The chemical problem at this site is that greasy and charged groups sit side by side. The target, a glycosyltransferase from Enterococcus, presents a largely helical surface where leucine, isoleucine and phenylalanine are interspersed with lysine and arginine. A binder has to cover nonpolar surface while accommodating those positive charges.

The target sequence, which may be one domain of the enzyme: DNWSYQENLIPKYHKKMGYDVTIVASPLSFSGDGKKTISLPNGTHYLLDGTKVIRIPFNKWLPYKISKRFRIMENLYLLLLRERPDIIFVHGVQTREIKNIKKYMVNFPNTKLFIDNHADFSNSARTFTSKILLHGIVWKFYARSIEKYVDKFYGVLPARTDFLVNMYKLPPKKVELLIMGGDDEYIDKYNKYDVSREYLQESFSIDKNDFIIATIGKIDIAKKEIFNLIESVKNIENSRTKLLIFGSVIDELKSKFDLLIDNEKIIYGGWLNNEQFYKIFNGVDLCVFPGRHSVYWEQCVSIGKPIIAKKWEGTEHVNTKNNVLFVENSSVEELSEAIIEMRRNYSLFKTRAEKAQKGFRYSEISKISINI

The starting design, a 73-residue minibinder with three helices: GKEEKELDFLIMEVMEEMDDTERKYGDSDKDIAEFFKWAEDNFPKDKKGLMKFLRELMRRVKKLHKRLKREHQ

At the outset, binder helix 1 runs from target Leu62, Ile66 and Arg96 across to target Phe128 and Leu133. Helix 2, the following loop and helix 3 mostly cover the target stretch from Phe128 to Phe141. Each variant is compared with the parent sequence, meaning the best design up to that point. All structures, and all verdicts on whether binding improves, declines or holds, are computed rather than measured.

## Variant 1: Asp8Glu/Phe53Trp

Combining Asp8Glu in helix 1 with Phe53Trp in helix 3 gives a variant that scores far below the parent sequence. In the parent, binder Asp8 lies against target Leu62 and forms a salt bridge with target Arg96, while binder Phe53 rests on target Ile137. The variant cannot be placed reliably on the target, so there are no new contacts to read. Both substitutions add bulk while keeping the general chemistry, and either could be responsible.

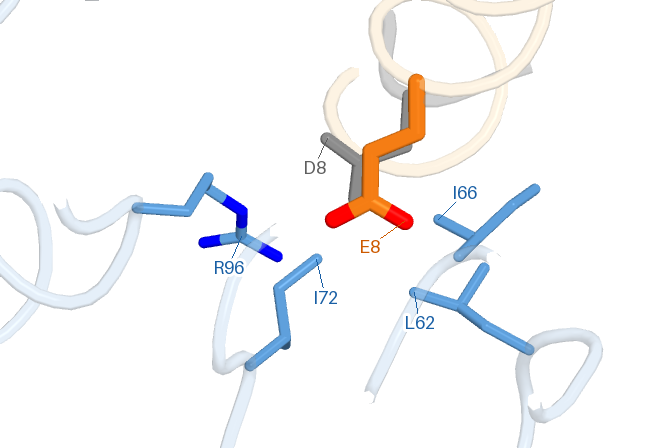
Asp8Glu, laid onto the parent's pose, with the old side chain in gray, the new one in orange, and target Leu62, Ile66, Ile72 and Arg96 in blue. These views use one predicted model apiece and draw its polar contacts as dashes; the discussion ignores those that don't recur across predictions.

## Variant 2: Met15Glu/Phe43Pro

Met15Glu/Phe43Pro underperforms the parent in silico. Binder Met15, in helix 1, originally sits among target Phe70, Thr129, Leu133 and Leu134, and Phe43, in the binder's loop, covers target Ile137, Lys140 and Phe141.

In the variant the binder shifts. Glu15 forms salt bridges with target Arg69 and Lys131 and a hydrogen bond to target His135, while Pro43 finds no lasting partner. Other contacts appear farther along helix 1, but binder Ile11, Val14 and Met18 lose hydrophobic ones. The new polar interactions probably fail to repay the lost packing, though the substitutions cannot be judged separately here.

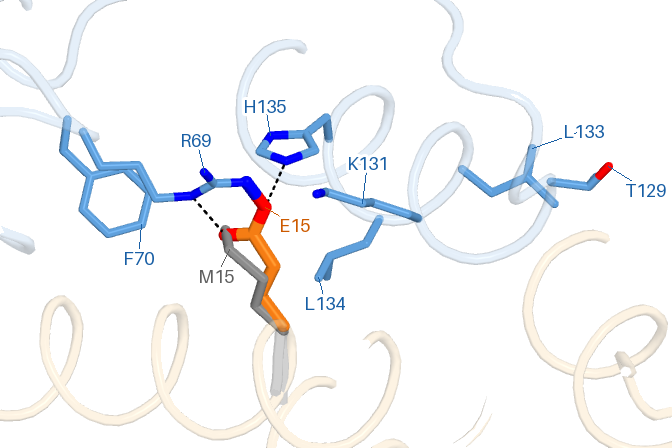
Met15Glu with target Arg69, Phe70, Thr129, Lys131, Leu133, Leu134 and His135.

## Variant 3: Asp8His

With Asp8His alone, the design is predicted to bind much more weakly. No dependable bound arrangement emerges. A mostly neutral histidine would give up the aspartate's salt bridge to target Arg96, and its polar ring may offer little to the neighboring hydrophobic residues in return.

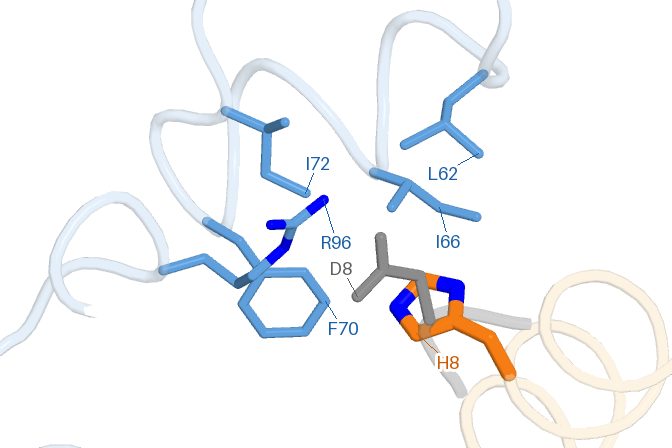
Asp8His, laid onto the parent's pose, with target Leu62, Ile66, Phe70, Ile72 and Arg96.

## Variant 4: Glu40Asp

Glu40Asp, in helix 2, scores below the parent. Binder Glu40 forms a salt bridge with target Lys169, whereas the variant's position on the target is uncertain. Aspartate keeps the charge but is one methylene shorter and less favorable in a helix, so reduced reach or helix stability could explain the result.

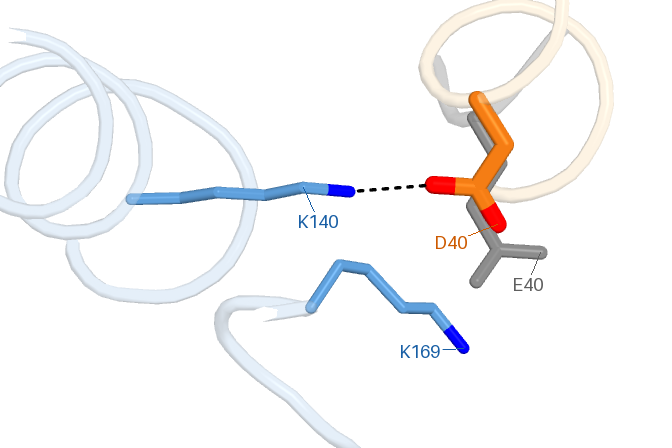
Glu40Asp with target Lys140 and Lys169.

## Variant 5: Asp8Phe/Phe36Gln

The pair Asp8Phe/Phe36Gln outperforms the parent in silico. Binder Phe8 gives up the salt bridge but still lies against target Arg96, and it now reaches target Ile66, Phe70 and Ile72. Binder Glu4 also settles against that arginine, while binder Phe9 loses target Leu62. In helix 2, Gln36 only grazes target Lys131 and Ile132, where Phe36 made firmer contact.

A plausible reading is that a nonpolar ring at position 8 buries enough surface to replace the ion pair, which the more polar histidine could not. Neither substitution is tested alone, however, so the gain belongs to the pair. Both are carried into the new parent sequence.

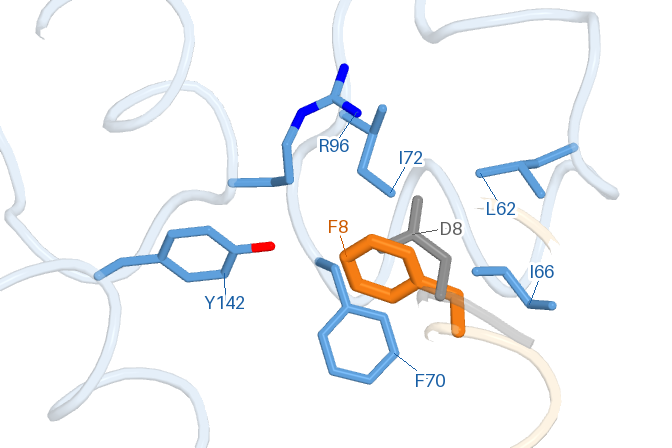
Asp8Phe with target Leu62, Ile66, Phe70, Ile72, Arg96 and Tyr142.

## Variant 6: Phe8Trp/Phe9Tyr

Phe8Trp/Phe9Tyr, which enlarges adjacent rings on helix 1, scores about level with the parent. Binder Trp8 keeps target Phe70, Ile72 and Arg96, loses Ile66, and adds Leu62, Val138, Trp139 and Tyr142. Binder Tyr9 retains target Pro63 and Ile66 and picks up Leu62, while binder Glu4 no longer lies against target Arg96. The site appears to have room for larger aromatics, but the wider contact brings no net predicted benefit, and both phenylalanines stay.

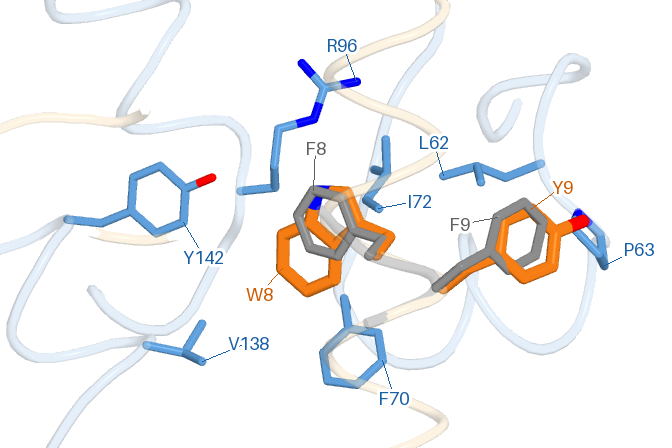
Phe8Trp/Phe9Tyr with target Leu62, Pro63, Phe70, Ile72, Arg96, Val138 and Tyr142.

## Variant 7: Met15Glu

Met15Glu, this time without the loop substitution, is predicted to bind more weakly than the parent. Here binder Met15 touches target Arg69, Thr129, Leu133 and Leu134. Glutamate forms a salt bridge with the arginine and stays against Thr129 and Leu133, but loses Leu134. Stripping water from a carboxylate beside these leucines probably costs more than the ion pair returns.

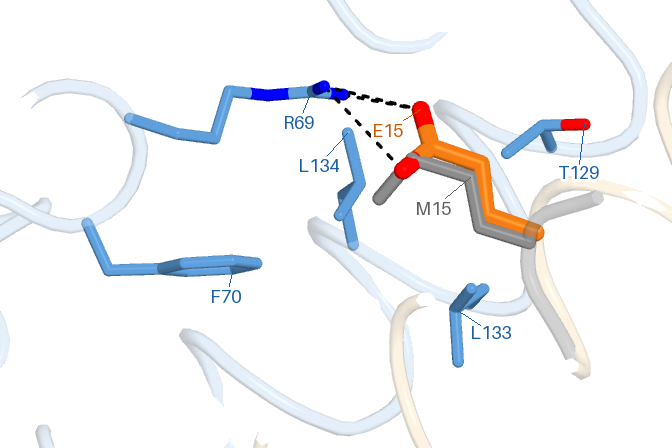
Met15Glu with target Arg69, Phe70, Thr129, Leu133 and Leu134.

## Variant 8: Ile32Val

Ile32Val, in helix 2, leaves predicted binding essentially unchanged. In the current parent, binder Ile32 meets target Lys131 and Ile132. The smaller valine keeps only the lysine, and binder Glu22 gains a hydrogen bond to the backbone of target Phe128. This position seems to tolerate a modest trim, but the parent keeps its isoleucine.

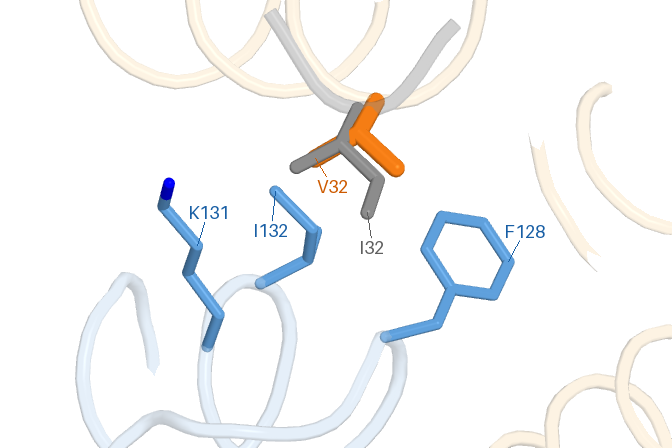
Ile32Val with target Phe128, Lys131 and Ile132.

## Variant 9: Met12Val

The helix 1 substitution Met12Val underperforms by a wide margin in silico. Binder Met12 spans target Ile66 and Phe70, whereas valine reaches only Ile66. Nearby, binder Lys5 loses target Leu62, and binder Phe9 loses target Pro63 and Ile66. Gains elsewhere, including a salt bridge from binder Asp19 to target Arg69, do not compensate. Methionine's long, flexible side chain may seat this part of the helix in a way that short, branched valine cannot.

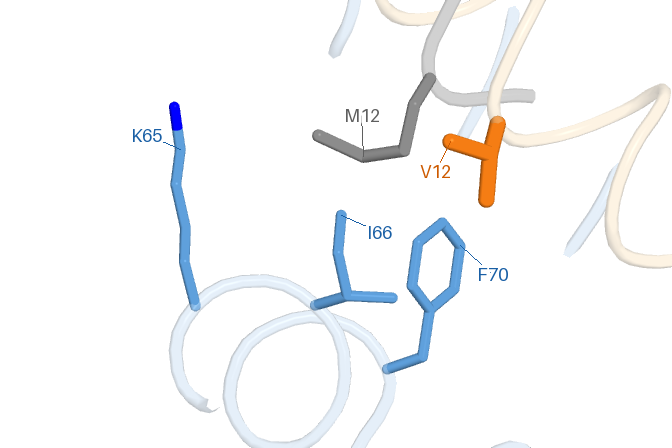
Met12Val with target Lys65, Ile66 and Phe70.

## Variant 10: Pro44Asn/Leu54Val

Pro44Asn in the loop and Leu54Val in helix 3 together score far below the parent. Binder Pro44 only brushes target Phe141, and binder Leu54 has similarly faint contact with target Leu133 and Ile137. The variant yields no trustworthy model of the complex, and such light contacts do not explain the drop. One or both residues may support the binder's own shape.

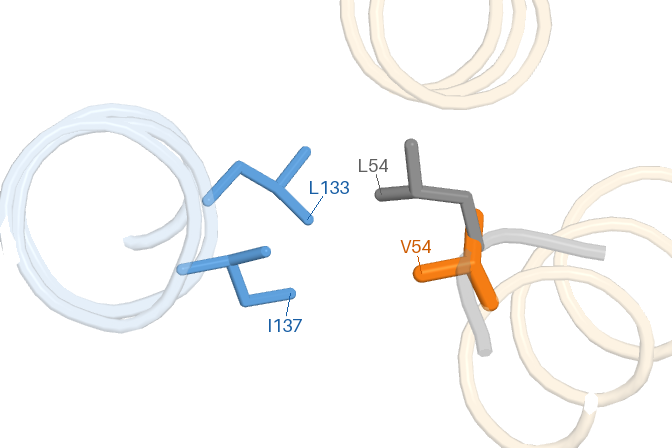
Leu54Val with target Leu133 and Ile137.

## Variant 11: Lys47Glu

With the charge reversal Lys47Glu in helix 3, the design is predicted to bind more tightly. Binder Lys47 holds a positive charge close to target Lys99. Glutamate forms a salt bridge with that lysine and also rests against target Phe141. Elsewhere, binder Glu22 meets target Phe128 and hydrogen-bonds to its backbone. Turning repulsion into attraction is the likeliest reason for the gain, and Glu47 joins the parent sequence.

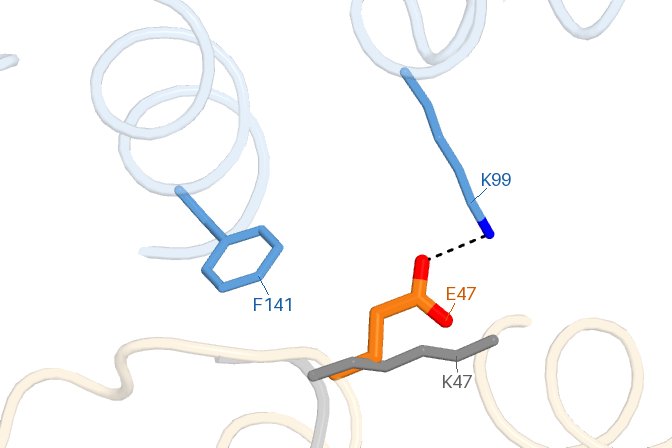
Lys47Glu with target Lys99 and Phe141.

## Variant 12: Met15Arg

Back on helix 1, Met15Arg scores below the updated parent. Binder Met15 contacts target Thr129 and Leu134, while arginine keeps only the threonine and brings its positive charge near target Arg69. A new salt bridge between binder Glu40 and target Arg144 does not rescue it. Repulsion may contribute, but glutamate also fares worse here, so the shared explanation is probably that this spot prefers an uncharged, hydrophobic side chain.

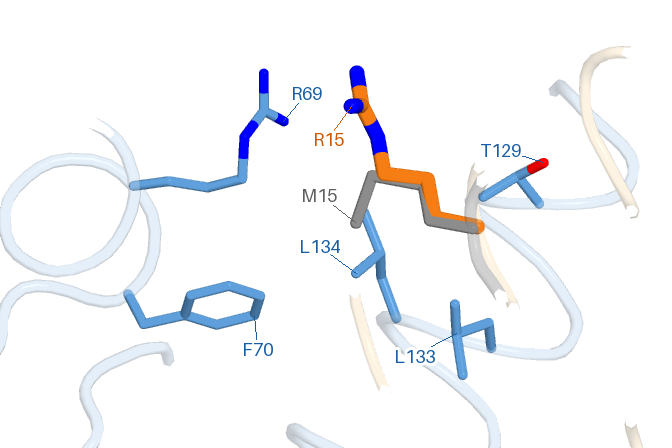
Met15Arg with target Arg69, Phe70, Thr129, Leu133 and Leu134.

## Variant 13: Glu40Tyr

Glu40Tyr is predicted to weaken binding greatly. In this parent, binder Glu40 only skims target Lys140 and Lys169, and tyrosine makes no consistent contact. Binder Glu22 loses its hold on target Phe128, although binder Met15 and Asp19 gain contacts with target Phe70 and Thr129, respectively. The direct contacts hardly account for so large a loss. The glutamate may provide longer-range attraction to this basic patch.

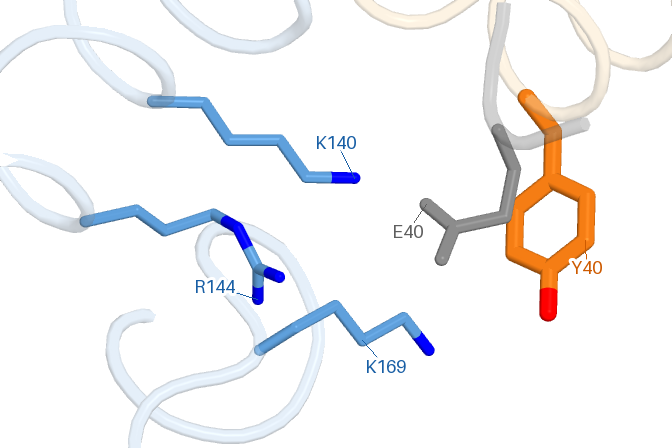
Glu40Tyr with target Lys140, Arg144 and Lys169.

## The resulting design and what the target favors

The best design overall is variant 11, which carries Asp8Phe/Phe36Gln/Lys47Glu and scores far above the start, with a confidently predicted interface.

Its sequence: GKEEKELFFLIMEVMEEMDDTERKYGDSDKDIAEFQKWAEDNFPKDEKGLMKFLRELMRRVKKLHKRLKREHQ

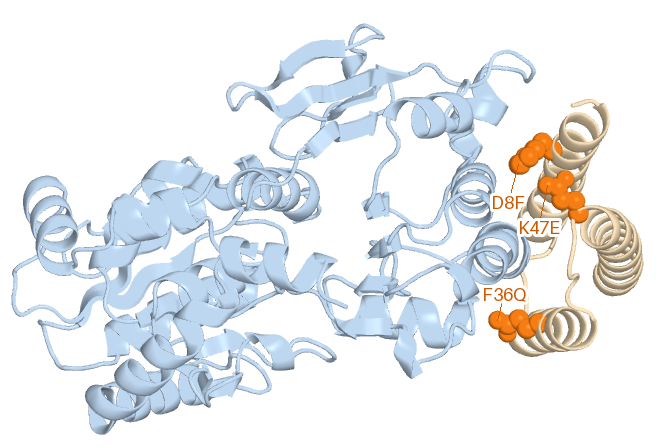
The whole final complex, with the target in pale blue, the binder in pale orange, and the side chains that differ from the start (Phe8, Gln36 and Glu47) as orange spheres.

The predictions favor a hydrophobic face along binder helix 1. Position 8 suits a large nonpolar ring against target Phe70, Ile72 and Arg96, although phenylalanine and tryptophan are each tested only alongside another substitution. Position 12 favors methionine's reach to target Ile66 and Phe70, and position 15 favors methionine over either charge beside target Leu134. In the final model, binder Met18 and Phe35 cover target Phe128 and Ile132, while binder Phe43, Leu50 and Phe53 together cover target Ile137 and Phe141, though none of these is varied alone.

Around that core, the predictions favor acidic side chains facing the target's basic ones: binder Glu47 at target Lys99, and binder Glu40 near target Lys140 and Lys169. Binder Glu4, never varied, also pairs with target Arg96 and Lys99. The choices to avoid in the binder are histidine at 8, valine at 12, a charge at 15, aspartate or tyrosine at 40, and a positive charge at 47, along with the pairs Asp8Glu/Phe53Trp and Pro44Asn/Leu54Val. A new salt bridge appears most useful where it removes a repulsion and leaves the hydrophobic packing intact.